Designing a minibinder against aminodeoxychorismate lyase

The target is aminodeoxychorismate lyase from Hydrogenimonas, or possibly one domain of it: MLFETIRIHNGSIQHLSYHQARFDSSRAALFPDEAKDIDLASIIHPPTGSGILKCRIRYGREVTDIDYSPYIPREIRRLKIVHSSIGYAHKFSDRRELDELFEKRGDADEILIVRDGFVTDTSIANIAFFNGRTWVTPKRPLLRGTTRERLIRSGFLVPRDIRVDEIRGFDRFALLNAMIGFEPVESGIITE

The starting binder has 64 residues: MEDIYDKQYDKLLAAFNEETGENLEKFADIMETYGNEIFLELSDLDDLEEVAEVIKKYGLEKLQ

Predicted complex (target, then binder):
Amino acid sequence: MLFETIRIHNGSIQHLSYHQARFDSSRAALFPDEAKDIDLASIIHPPTGSGILKCRIRYGREVTDIDYSPYIPREIRRLKIVHSSIGYAHKFSDRRELDELFEKRGDADEILIVRDGFVTDTSIANIAFFNGRTWVTPKRPLLRGTTRERLIRSGFLVPRDIRVDEIRGFDRFALLNAMIGFEPVESGIITE
Amino acid sequence: MEDIYDKQYDKLLAAFNEETGENLEKFADIMETYGNEIFLELSDLDDLEEVAEVIKKYGLEKLQ
């Protein structure tokens, strides 16, 4: 069971083509020989109205559930580094391993997962770092986020392997996912 | 499927050039010429008609 999280802004579906591509890619990888294409545009019917909604699509071989809920942003400033060999290459509904890592955050707002000495993701977002000229993002994230893909394709983000010991050399960091877009973290702190 | 994304940025660039009078060759040239902030806003657009609003916000409309 997998899911997509899609931003609805004032009744408008944001960046649907990137979600469609990930939906197709995950189904092709996990359910080879699945015959039916599913067009997400034909099944998403967002409520009219102003504001930001989170559209969650649960799926496997078929789409099993679509729901809409208000988006409530979290303030994230402090990240705690956590070392793990976790894999999360597809957006599985089963987040137990990610949730267990998240509980190791202590007083921090989130974790920064380091795998084999390289920076990957937080529990809920990809990460990017500003080197004074360009935003760089881990070349090998846990999850290939749709916002990450979009910003790499535009030329805004440069994918690069980032060692954990390089973090102190960057000016600032940003978090990115479908709901927050690209958000530089003001006065952000990353600790051991 | 990857060609669809490349065509989207070509369309955004075409709209940008039309609204500004520029002749930029690549979407990424916008970032080099005008900086990260406007580039991020343009790259976030789904609707080509919104390009004109962003151009107006940054004062980059072509002169009459």

The target site includes two helical stretches, around Tyr18 and from Thr146 to Ser154, loop residues such as His15, Gly155 and Phe156, and the strand residues Phe130, Trp135 and Phe182. Nothing here is measured; every structure and outcome is a prediction. Each design is compared with the baseline, the best binder so far.

Hypothetically, would M31H+N36Y make the starting binder worse or better at binding? Worse, by prediction. The edits put rings into the binder's second and third helices, but neither this design nor the start has a reliable pose, so contacts cannot explain the decline.

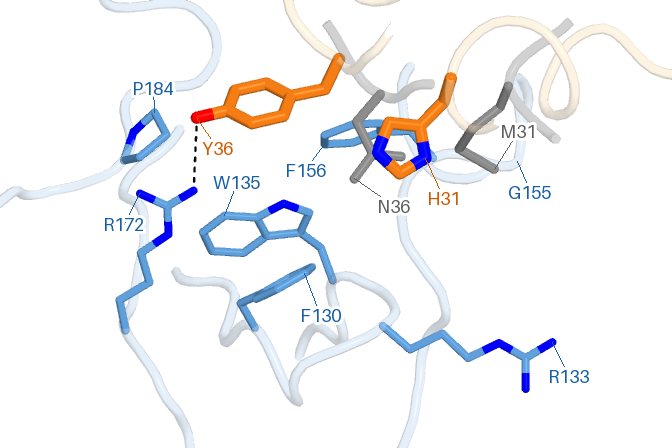
M31H+N36Y near target Trp135, Gly155 and Phe156, with old side chains gray, new ones orange and target residues blue. Only one of the repeated predictions is pictured each time, with dashes for its possible hydrogen bonds; only those that persist from model to model count as bonds in the text.

True or false: Y9F would boost predicted affinity. True, it goes up. Removing one hydroxyl from the first helix gives a credible pose, with binder Phe9 against target Arg153 and Ser154. A plain ring probably suits the carbon portions of those side chains and costs less to strip of water. Y9F enters the baseline.

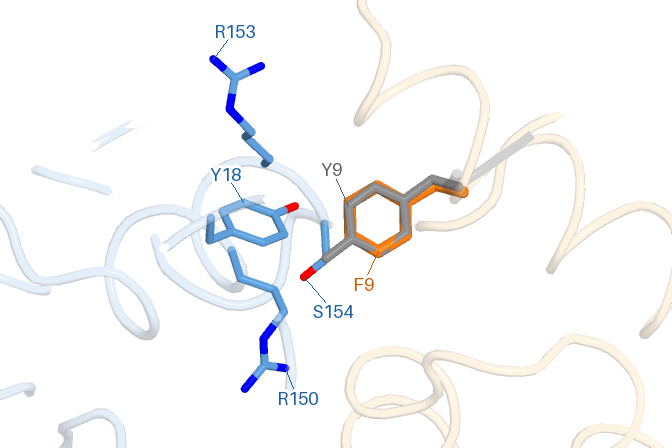
Y9F beside target Arg150, Arg153 and Ser154.

Tighter or looser binding after F9Y+A14E+N36S? Looser, as modelled, and the pose becomes uncertain again. Binder Phe9 had rested on target Arg153 and Ser154, and binder Asn36 on target Phe156, while binder Ala14 had no stable contact. The restored hydroxyl is a natural suspect, though the other edits may contribute.

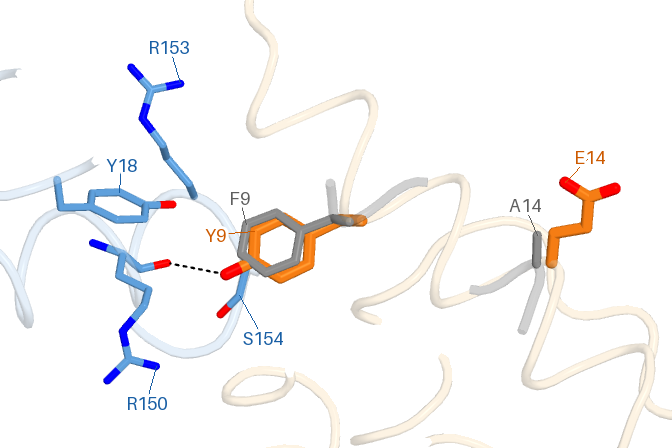
F9Y+A14E with target Tyr18, Arg153 and Ser154.

Were the binder to carry D3L+N36S+D44N, how would it fare? Likely on par with the baseline, which stays. Binder Leu3 loses the aspartate's salt bridge to target Arg153, and the shorter Ser36 only grazes target Phe156. Binder Asn44 trades a salt bridge with target Arg150 for a hydrogen bond and keeps only its backbone bond to target His15. A new hydrogen bond from binder Ser43 to target Ser154 may offset these losses.

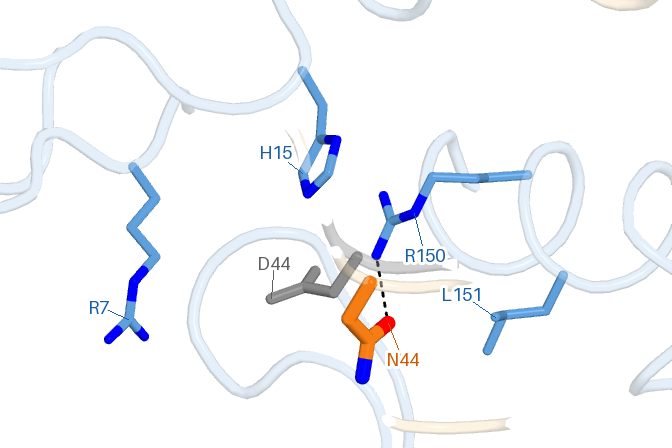
D44N beside target His15 and Arg150.

Assume Y5H+F27I+F39Y were introduced. Is binding predicted to drop? Yes, steeply, with no dependable pose left. Binder Tyr5 had bonded to the backbone of target Ser17 and lain against Ser17, Tyr18 and Arg153. Binder Phe27 and Phe39 both met target Ser154, and Phe39 also reached target Phe156. Altering these rings, one on each of the first three helices, plausibly disrupts a shared packing surface.

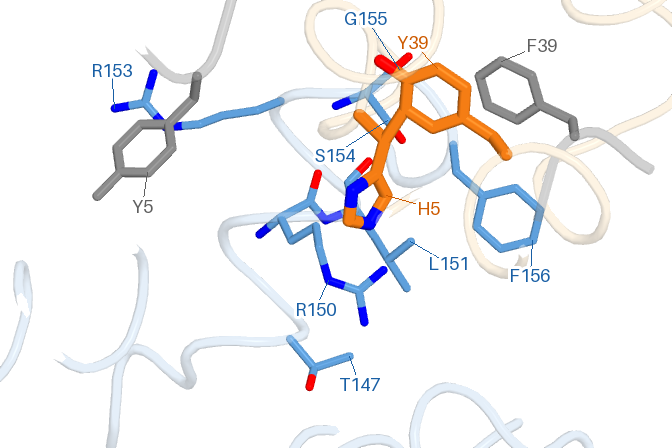
Y5H+F39Y laid onto the earlier design's pose, near target Arg153, Ser154 and Phe156.

Would F9I+N36L+F39L, hypothetically, make binding worse or better? Much worse, the prediction says, and the pose is again unreliable. The old residues had met the target at Arg153, Ser154 and Phe156. The replacements are all hydrophobic, so greasiness alone seems insufficient. Branched isoleucine may be a poor substitute for the flat ring of binder Phe9, but no edit is isolated here.

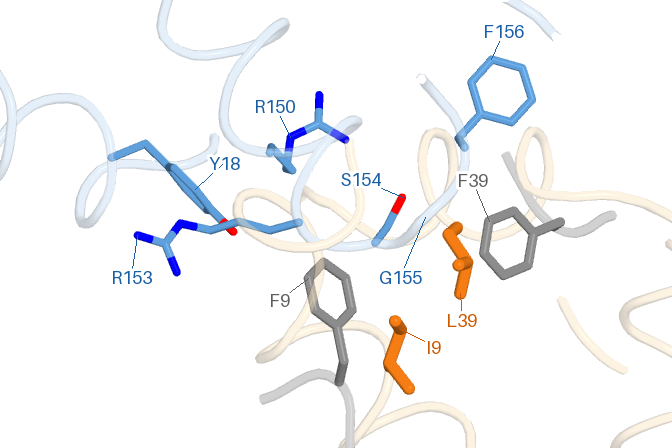
F9I+F39L laid onto the earlier design's pose, near target Arg153, Ser154 and Phe156.

True or false: Q8I+D46E would raise computed affinity. True, it rises. Binder Gln8 had no lasting contact, whereas Ile8 sets a nonpolar side chain against the ring of target Tyr18. In a binder loop, Glu46 keeps the aspartate's hydrogen bond to the backbone of target His15 and, being one carbon longer, also lies against Gln14 and His15. Either could help, and both join the baseline.

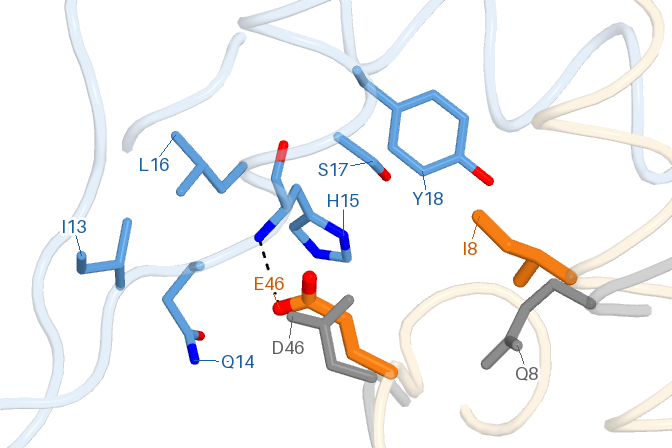
Q8I+D46E with target Gln14, His15 and Tyr18.

Is binding tighter or looser after A28S+D47T+L48P? Much tighter, by prediction, and the contacts hardly say why. Binder Ala28 brushed target Ser154, and Ser28 adds only a faint touch on target Gly155. Binder positions 47 and 48 make no consistent target contact before or after. Threonine and proline might stabilize the beginning of the fourth helix, but that is conjecture. All three edits carry forward.

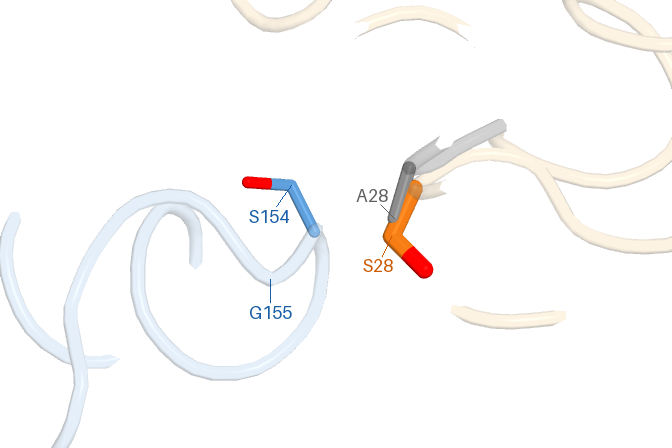
A28S beside target Ser154 and Gly155.

How would the binder fare with F9S+S28L? Likely far worse than the baseline, with no trustworthy pose. Serine is probably too small to cover target Arg153 and Ser154 as binder Phe9 does. Leucine, meanwhile, adds bulk where binder Ser28 skims target Ser154 and Gly155, and may crowd them.

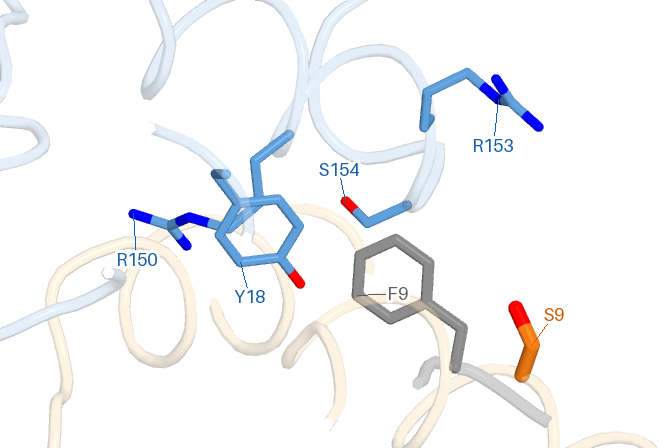
F9S laid onto the earlier design's pose, near target Arg153 and Ser154.

Suppose N36T+L40R+E46I were introduced. Is binding predicted to drop? Yes, sharply, and the pose becomes doubtful. Binder Leu40 had nestled among target Leu151, Phe156 and Phe182, an oily patch that seems ill suited to arginine's charge. Isoleucine cannot offer a side-chain hydrogen bond to target His15 as binder Glu46 can, and Thr36 changes the shape facing target Phe156.

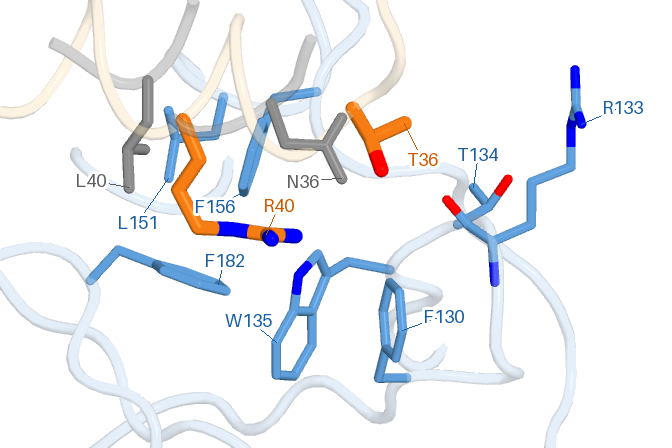
N36T+L40R laid onto the earlier design's pose, near target Leu151, Phe156 and Phe182.

Hypothetically, would N36L alone make binding worse or better? Far worse, as computed. Binder Leu36 meets target Phe156 just as asparagine did, but binder Leu40 loses target Leu151 and Phe182, and binder Asp44 loses a hydrogen bond to target His15. New contacts from binder Phe9 to target Arg150 and binder Glu46 to the target Ser17 backbone evidently do not compensate. With its present neighbours, leucine seems to shift the third helix unfavorably.

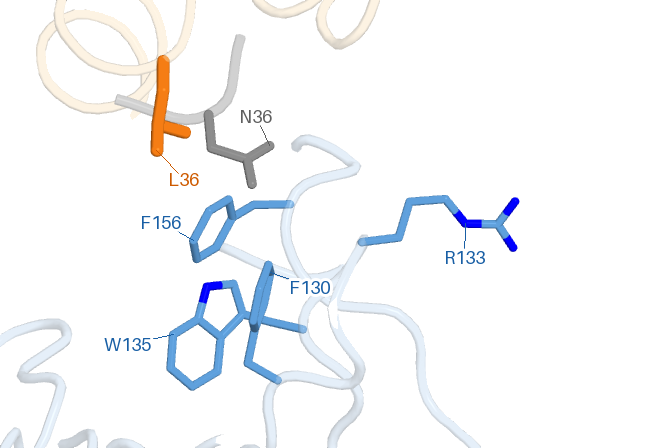
N36L with target Phe130, Trp135 and Phe156.

True or false: M31K+N36L+E37K would boost predicted affinity. False; it goes down. Binder Met31 had leaned on target Phe156, whereas Lys31 just brushes target Gly155. Binder Leu36 keeps the Phe156 contact, and position 37 has no stable contact either way. Binder Phe9 gains target Arg150 and binder Glu46 bonds to the target Leu16 backbone, but binder Leu40 again loses target Leu151 and Phe182, a plausible cause of the decline.

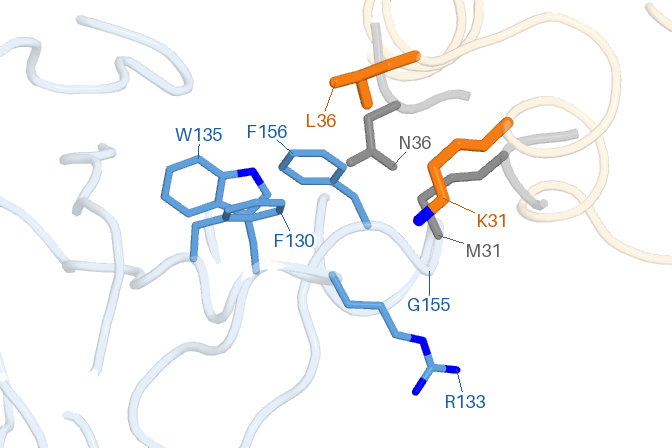
M31K+N36L near target Gly155 and Phe156.

Tighter or looser after F9L+L40W+E46K? Much looser, by prediction, with no convincing pose. The binder gives up its ring against target Arg153 and Ser154 and reverses the charge beside target His15. Tryptophan is hydrophobic, but may be too large for the space binder Leu40 fills among target Leu151, Phe156 and Phe182. The blame cannot be divided.

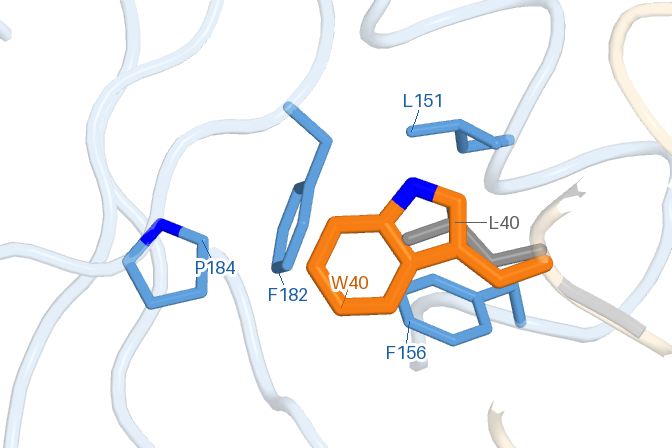
L40W laid onto the earlier design's pose, near target Leu151, Phe156 and Phe182.

Were the binder to carry I8Q+F9Y+S28A, how would it compare? Likely far below the baseline. Binder Gln8 loses isoleucine's contact with target Tyr18, and Ala28 no longer brushes target Gly155. Binder Tyr9 retains the ring's packing and even bonds to the backbone of target Arg150. However, binder Tyr5 leaves target Glu149 and Arg150 while gaining a bond to the target Ser17 backbone. The new hydrogen bonds apparently do not repay the lost packing.

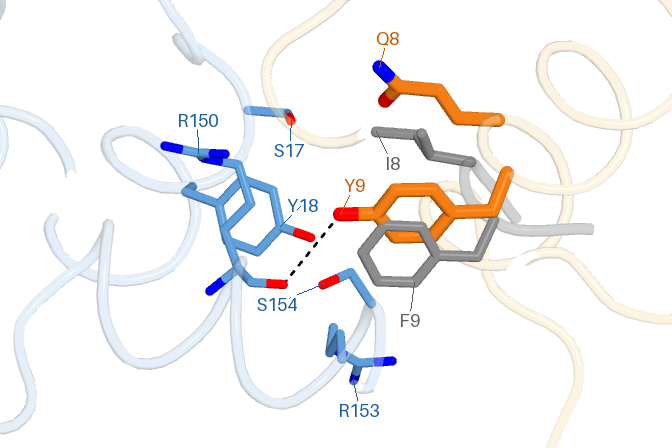
I8Q+F9Y with target Tyr18, Arg150 and Arg153.

Assume M31K+N36L+F39L were introduced. Is binding predicted to drop? No, it is predicted to rise, and these edits enter the baseline. Binder Lys31 exchanges methionine's contact with target Phe156 for a hydrogen bond to the target Gly155 backbone. Binder Leu36 and Leu39 both rest on Phe156, though Leu39 gives up the old ring's contact with target Ser154. Binder Ser43 now bonds to that serine, binder Phe9 reaches target Arg150, and binder Leu40 keeps its whole patch. Perhaps the smaller residue at 39 makes room for Leu36, but all three edits have appeared in losing designs, so the credit belongs to the combination.

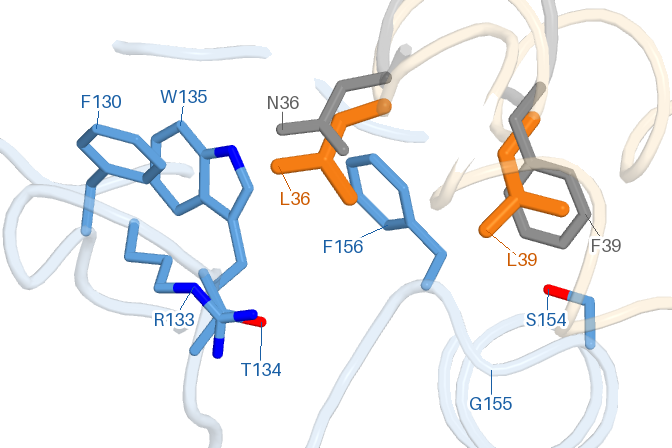
N36L+F39L near target Ser154, Gly155 and Phe156.

The best design overall carries Q8I+Y9F+A28S+M31K+N36L+F39L+D46E+D47T+L48P. It has a confident modelled interface and is predicted to bind far better than the start: MEDIYDKIFDKLLAAFNEETGENLEKFSDIKETYGLEILLELSDLETPEEVAEVIKKYGLEKLQ

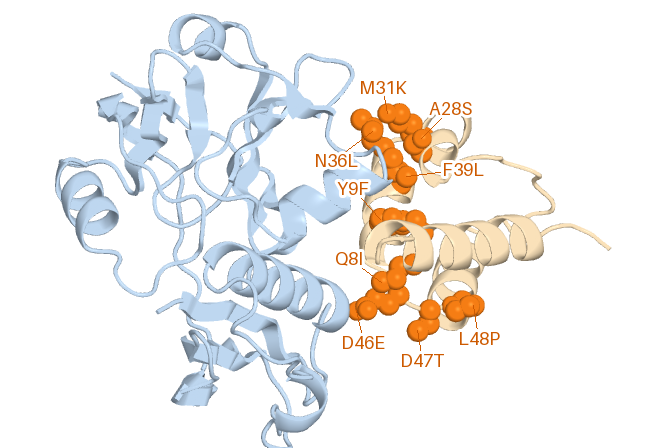
The final complex, with the target pale blue, the binder pale orange and side chains that differ from the start as orange spheres.

The predictions favor a binder that covers two neighbouring patches. On the first, binder Ile4, Tyr5 and Ile8 pack around target Tyr18, while the rings of Tyr5 and Phe9 lie along target Arg150 and Arg153, and binder Phe27 meets target Ser154. Phenylalanine at position 9 has the clearest support: it beats tyrosine directly, and every design replacing it fares worse, although always alongside other edits.

On the second patch, the predictions favor medium-sized hydrophobic side chains, with binder Leu36, Leu39 and Leu40 around target Phe156, and Leu40 also reaching target Leu151 and Phe182. Polar partners border both patches: binder Asp3 and Asp6 pair with target Arg153, binder Asp44 with target Arg150 and His15, binder Ser43 with target Arg150 and Ser154, and binder Lys31 with the target Gly155 backbone. Some of these look negotiable, since a design lacking the charges at 3 and 44 holds level. Binder Ser28, Thr47 and Pro48 are worth keeping together, though their predicted benefit is unexplained.

The predictions argue against charge or great bulk at binder position 40, against altering the rings at 5, 27 and 39 together, and against adding Leu36 by itself. Above all, they discourage gaining a contact at the expense of the packing around binder Tyr5 or Leu40.